# Reshaping an antibody against a metal-sulfur cluster assembly factor

The target is a bacterial metal-sulfur cluster assembly factor: MVDKEKVITALRDVYDPEIGVNVVDLGLIKELKIDNDNVTVDMVLTIPGCPLREYMISQVRETVESVEGVKSVTVNLLDDVWSW

The starting antibody Fv, with VH and VL each numbered sequentially: VH: QVQLLESGGKLVKPGGSLRLSCAASGFTISSSPGIWIRQAPGKGLEWISYIYRGEGFAIYADSLMGRFTISRDNAKNSLYLQMNSLRTEDTAVYYCARGGPLLKIKGVLLYLFEHWGQGTLVTVSS VL: DIVMTQSPLSLPVTPGEPASISCRSSQSLLLSNGLSLLEWYLQKPGQSPQLLIYLASYRASGVPDRFSGSGSGTDFTLKISRVEAEDAGVYYCMQTLQSPRTFGGGTKVEIK

Here is the predicted structure of the unmutated complex.
Amino acid sequence: MVDKEKVITALRDVYDPEIGVNVVDLGLIKELKIDNDNVTVDMVLTIPGCPLREYMISQVRETVESVEGVKSVTVNLLDDVWSW
Amino acid sequence: QVQLLESGGKLVKPGGSLRLSCAASGFTISSSPGIWIRQAPGKGLEWISYIYRGEGFAIYADSLMGRFTISRDNAKNSLYLQMNSLRTEDTAVYYCARGGPLLKIKGVLLYLFEHWGQGTLVTVSS
Amino acid sequence: DIVMTQSPLSLPVTPGEPASISCRSSQSLLLSNGLSLLEWYLQKPGQSPQLLIYLASYRASGVPDRFSGSGSGTDFTLKISRVEAEDAGVYYCMQTLQSPRTFGGGTKVEIK
């Protein structure tokens, strides 16, 4: 069973490349679902159409994949407007 | 002992389709991301596509999205590049590459593409 | 797309002498942690590309100390302190910040 708190802790090491604050503290992670060894991350970006969106998604995906027991990661980029 | 071997390059007519293969040995194809790049004769390198490890989420060069699809077949330990609606501008040597172990440097996660195939030539001509 | 511009296009070099290749990006490749997402590749005649430098200044495994990368943001340089015959080929920079990843046009290093 994947530990949700370990996933959240790992995501605190992922930083927005322009603001320099981690994605959890910025409120970019909207929902985190764990189904056995599969993790789904629902997130938003600080700016719609951000040119760094693929970089951010990649960093989130790779970080969550590195957590013990995780076999698959789905990252959903929501249309919701970011609000801190 | 990590090796990648592209195959499937041949002469095709404009509008045709072709599937390139990249057979892996010495590692499991799903354990790291893969890429395809190409090089037109006498020209520079062009990035085409990237497939993430695991379930194989993929991204593409904007101008090629919709015509080309990267995929992975774990049973055959291979990457594929499906190319449709081929144009003369697609004439190139196509290379596949595999990312190494995941690195973390000052909080940045990255894969280094240090293992490359020898390339396969696709010619699109009437 | 981020445009990568290299200079010179061709660089003839006498063995044992230094070489310097410039790469400029149309947008900053700099992250807030001070790293720049730029790689250098060498393609020797008849061969596949070979990674030399990543994150602008880190040497890939097995790459000799005579290769060094520097620069940040939009301006980058690859230096070869003493060129050897085996260094002949075309050198490419590539940004890894955005999709599509984009290569520079290449710099052909020729041994005189």

All structures and outcomes here are computed predictions, and none has been checked by experiment.

## CDR-H3 and the light-chain loops

With VH L109Q, the binder's predicted hold on the target loosens. The original leucine, in CDR-H3, rests against target E62 and T63 while its backbone hydrogen-bonds to target Q59. With glutamine, the antibody cannot be placed reliably. A flexible, polar side chain may be a poor substitute for leucine's packing surface. The starting design remains the baseline, the best design so far and the one each candidate is built from.

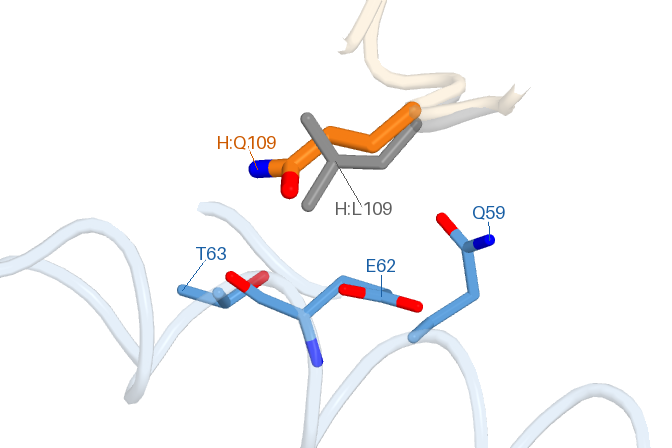
VH L109Q overlaid on the baseline pose, with the old side chain gray, the new one orange, and target Q59, E62 and T63 blue. Throughout, dashed lines are the polar contacts of just the one model drawn; a bond that most other predictions lack is treated as absent in the text.

The sequence containing VL S32D is predicted to bind more loosely than the baseline. This CDR-L1 serine shares a backbone-to-backbone hydrogen bond with target P17. Aspartate could in principle make the same bond, yet the candidate has no dependable binding position, suggesting that its charged side chain suits this target loop poorly.

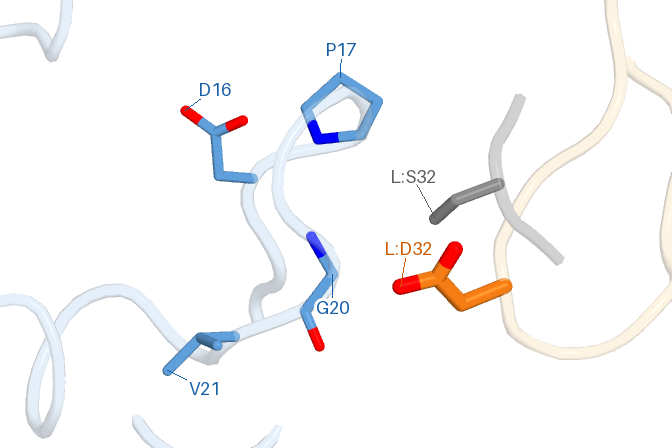
VL S32D beside target D16, P17, G20 and V21.

Modelled binding by the VH K104L/VL L31D candidate trails that of the baseline. The CDR-H3 lysine forms a salt bridge with target D13, and the CDR-L1 leucine lies against target Y55. One change removes a complementary charge, while the other puts a charge where a hydrophobic group meets a ring. Either could be responsible, and the new complex is too uncertain to tell.

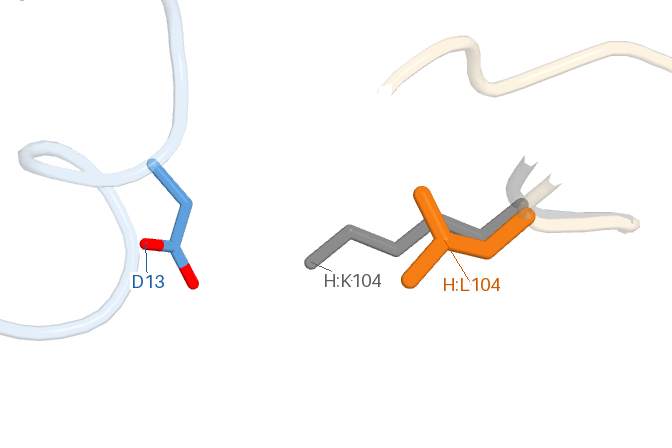
VH K104L overlaid on the baseline pose, near target D13.

The computed effect of VL S99Q on binding is negative. In CDR-L3, the serine hydrogen-bonds to target E54 through its backbone. No trustworthy arrangement emerges with glutamine, perhaps because the longer side chain is hard to accommodate where the main chain approaches the target so closely.

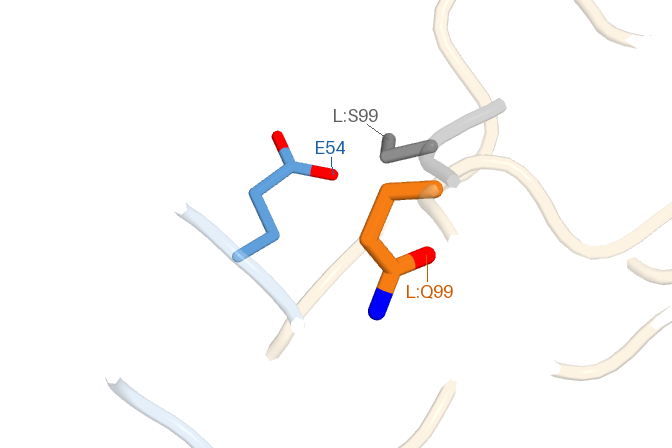
VL S99Q next to target E54.

The VH L109H/VL S99T candidate is expected to bind more strongly than the baseline. Both positions keep their backbone hydrogen bonds, to target Q59 and E54 respectively. Histidine still touches target T63 but trades target E62 for D13, and VH E55 gains a backbone-to-backbone hydrogen bond with target K71.

A ring at one site and a compact side chain at the other may fit better than glutamine does at either, although neither change can be credited alone. Both enter the baseline.

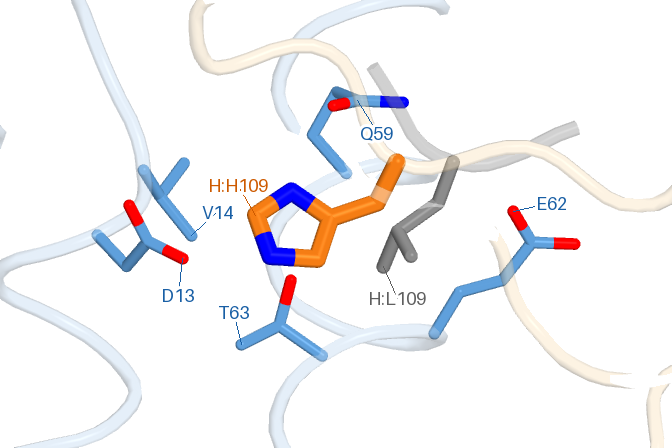
VH L109H among target D13, Q59, E62 and T63.

## The heavy-chain loops

With VH G107K, the modelled hold on the target loosens sharply. This CDR-H3 glycine only grazes target D13, Y15 and Q59, but replacing it leaves the binding position unresolved. Glycine takes up little room and allows backbone angles that other residues resist, so its value may lie in the shape of the loop.

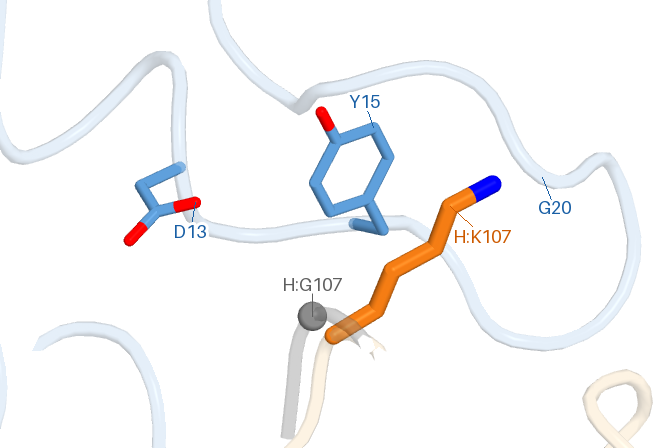
VH G107K near target D13, Y15 and G20.

The sequence containing VH Y52R is predicted to bind far more loosely. The CDR-H2 tyrosine hydrogen-bonds to target S58 and lies along R61, E62 and E65 on a target helix. Arginine might seem a natural partner for those glutamates, but it yields no reliable complex. Losing the broad aromatic ring is a plausible cause.

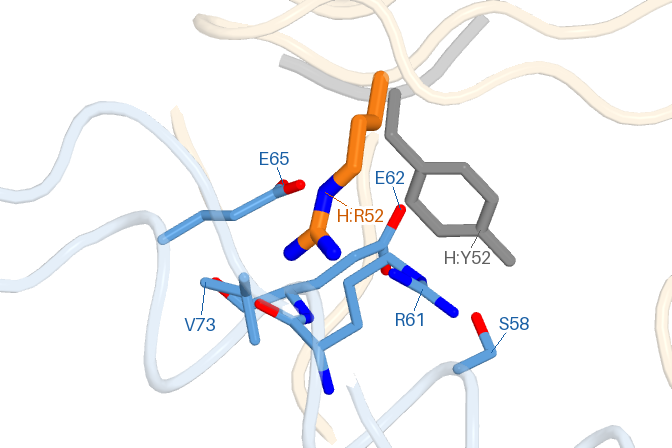
VH Y52R overlaid on the baseline pose, with target S58, R61, E62 and E65.

Computed binding by the VH K106P candidate falls short of the baseline. Neither lysine nor proline makes a lasting contact with the target from this CDR-H3 position, so direct contacts do not explain the loss. The antibody does sit differently, which could reflect proline restricting the loop's backbone.

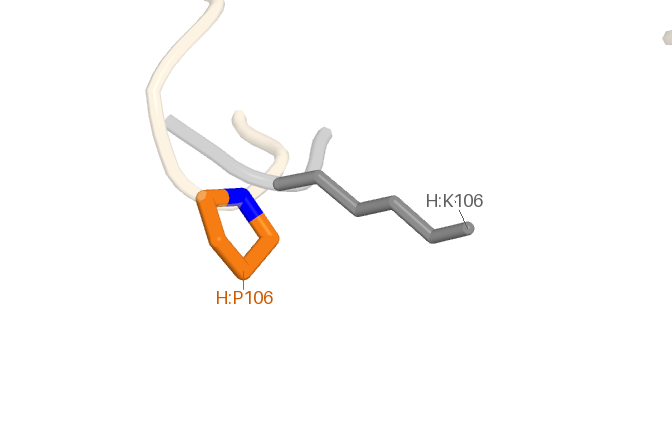
VH K106P with the baseline binder overlaid on the new pose, and no target residue close enough to draw.

The predicted effect of VH F57E/G107K on binding is negative. In CDR-H2, phenylalanine's packing against target R61 becomes a glutamate salt bridge, while the new lysine leans on target Y15, which glycine only brushes. The binder also shifts, separating VH H109 from target D13 and VL S32 from target E18. The new contacts apparently do not make up for what is disturbed.

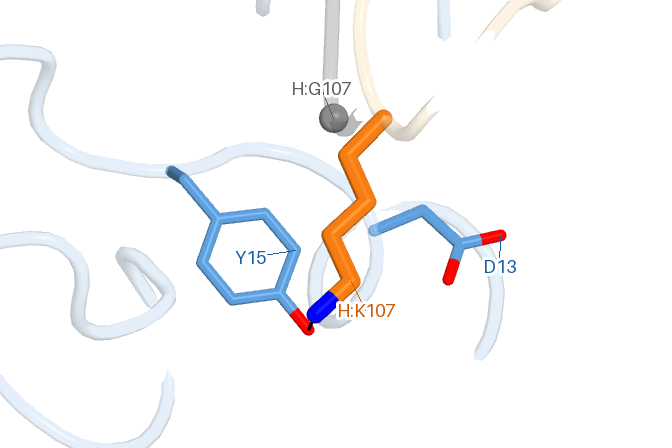
VH G107K beside target D13 and Y15.

The VH Y52H candidate is expected to bind much less strongly than the baseline. Tyrosine's contacts with target S58, R61, E62 and E65 give way to an uncertain placement. Histidine is aromatic too, but its smaller, more polar ring may cover this helix surface inadequately.

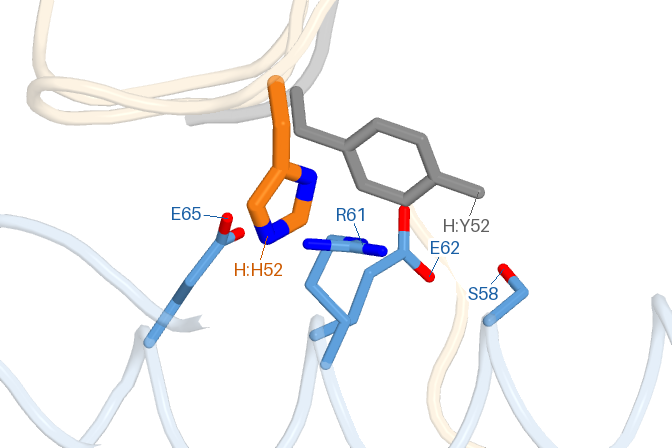
VH Y52H overlaid on the baseline pose, facing target S58, R61, E62 and E65.

## CDR-L1 and the target loop around P17

With VL S32W, the predicted hold on the target tightens. In the baseline, serine hydrogen-bonds to the backbone of target P17 through both its main chain and its side chain, and touches target E18. Tryptophan keeps the main-chain bond and spreads across target Y15, P17 and G20.

Tyrosine and proline rings are good partners for a large aromatic face. Together with the aspartate result, this suggests that the site rewards nonpolar packing over negative charge. VL W32 joins the baseline.

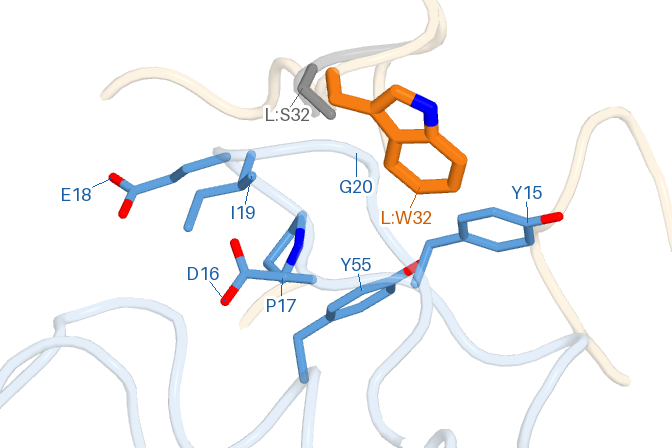
VL S32W with target Y15, P17, E18, G20 and Y55.

## The heavy chain along the target helices

The sequence containing VH G107K/Y111H binds more loosely than the baseline in the prediction. Where glycine makes only glancing contact, lysine forms a salt bridge with target D13 and rests on target Y15. Further along CDR-H3, histidine replaces tyrosine's packing against target E62 with a hydrogen bond. VH L102 also reaches target E62, and VH H109 gains hydrogen bonds to target D13.

These gains do not explain the outcome. Loop strain or lost aromatic packing might outweigh them.

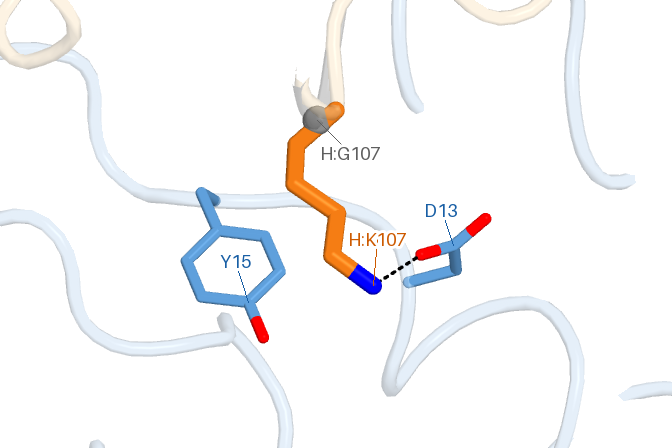
VH G107K alongside target D13 and Y15.

Modelled binding by the VH Y52S/E55R candidate trails the baseline. Serine hydrogen-bonds to target E65 but gives up tyrosine's bond to target S58 and its broad contact with the helix. The arginine, also in CDR-H2, keeps glutamate's contacts with target K71 and S72, adding a salt bridge to target D37 and a hydrogen bond to target N38. VH R53 and L102 also settle against target E65 and E62, respectively.

The other results at VH position 52 make the missing ring the likelier culprit, though this pair does not isolate it.

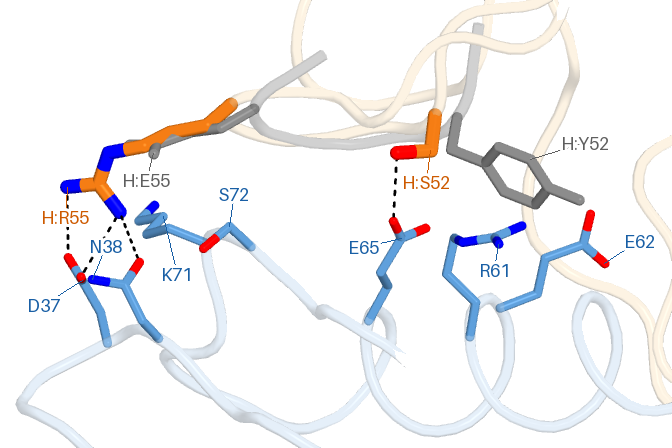
VH Y52S/E55R with target D37, N38, R61, E62, E65, K71 and S72.

The computed effect of VH H109W on binding is positive. Like the baseline histidine, tryptophan hydrogen-bonds to target T63, lies against it, and bonds to target Q59 through its backbone. It leaves target D13 and instead covers target E62 and S66. The indole probably helps by combining a wide packing surface with a hydrogen-bond donor.

The binder shifts as well. VH Y50 loses a hydrogen bond to target E62, and VH Y52 loses its bond to target S58 and its contact with target R61. Both tyrosines now rest against target E54, with VH Y52 hydrogen-bonding to that residue's backbone. This candidate becomes the baseline.

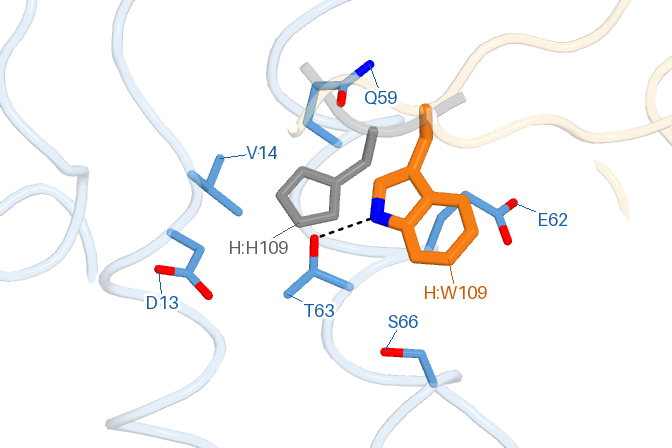
VH H109W among target D13, Q59, E62, T63 and S66.

## CDR-H2 around target E54

With VH Y50F, the predicted hold on the target loosens greatly. The tyrosine sits against target E54, and removing just its hydroxyl leaves no convincing binding position. That hydroxyl has no steady hydrogen bond to the target in the baseline, so the contacts do not account for so large a loss.

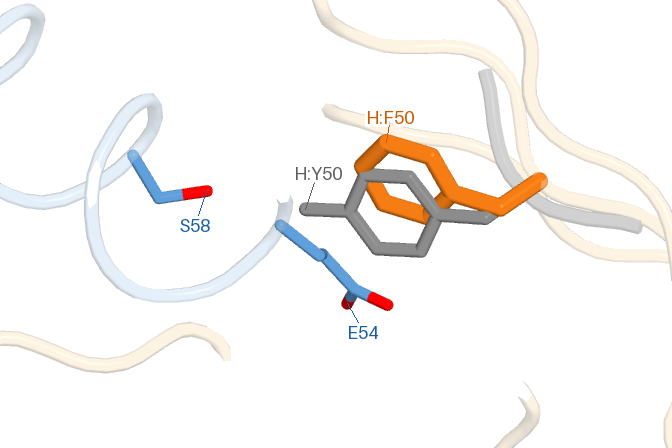
VH Y50F overlaid on the baseline pose, near target E54 and S58.

The sequence containing VH Y52F/VL L30S is predicted to bind more tightly. Phenylalanine loses tyrosine's hydrogen bond to the backbone of target E54 but preserves the packing against target E54, I57 and S58. In CDR-L1, leucine only skims target P17, and serine makes no persistent contact. Nearby, VL L31 gains contact with target P17, and VH R53 with target E65.

The ring at VH position 52 appears to matter more than its hydroxyl, although the gain could come from either change. Both are kept.

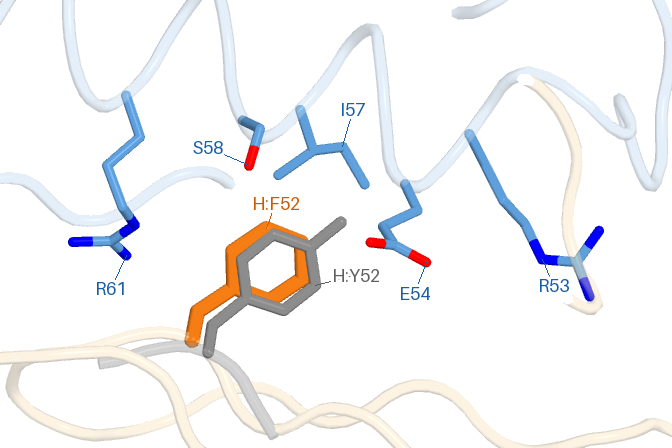
VH Y52F with target R53, E54, I57, S58 and R61.

## The whole interface

The best design carries VH Y52F/L109W and VL L30S/S32W/S99T. It has a confidently modelled interface and is predicted to bind far better than the starting antibody.

Its sequence is: VH: QVQLLESGGKLVKPGGSLRLSCAASGFTISSSPGIWIRQAPGKGLEWISYIFRGEGFAIYADSLMGRFTISRDNAKNSLYLQMNSLRTEDTAVYYCARGGPLLKIKGVWLYLFEHWGQGTLVTVSS VL: DIVMTQSPLSLPVTPGEPASISCRSSQSLSLWNGLSLLEWYLQKPGQSPQLLIYLASYRASGVPDRFSGSGSGTDFTLKISRVEAEDAGVYYCMQTLQTPRTFGGGTKVEIK

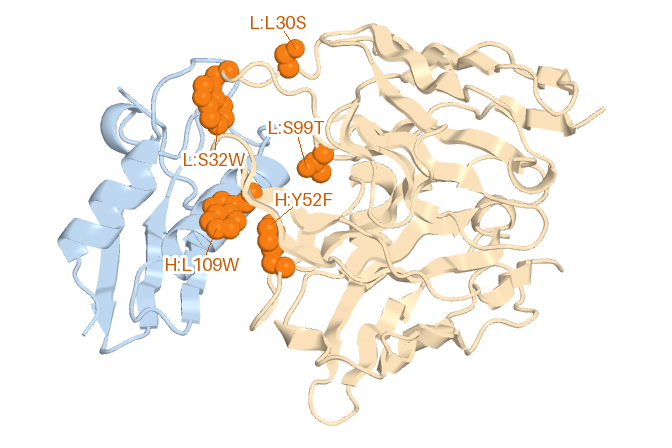
The final complex, with the target pale blue, the binder pale orange, and side chains that differ from the start as orange spheres.

Along the target helices, the predictions favor broad aromatic side chains. These are tryptophan at VH 109 over target E62, T63 and S66, a six-membered ring at VH 52 over target E54, I57 and S58, and specifically tyrosine at VH 50. VH F57 and Y111 add packing against target I57 and E62. Complementary charges accompany these rings in the final model: VH R53 pairs with target E62 and E65, VH D62 with target R53, and VL R101 with target E54.

On the light-chain side, the predictions favor tryptophan at VL 32, which ends up against target Y15. Leucines at VL 31, 37 and 97 together cover target P17, L52 and Y55. A compact residue seems to suit VL 99, where threonine's backbone finally bonds to that of target P51.

The predictions argue against small or charged replacements at VH 52, aspartate at VL 32, and glutamine at VH 109 or VL 99. They also favor keeping VH K106 over proline and VH G107 over lysine, even though those residues have little contact with the target. Extra salt bridges alone are a poor guide here: the candidates that gain them while giving up an aromatic ring or its broad packing are all predicted to bind less well.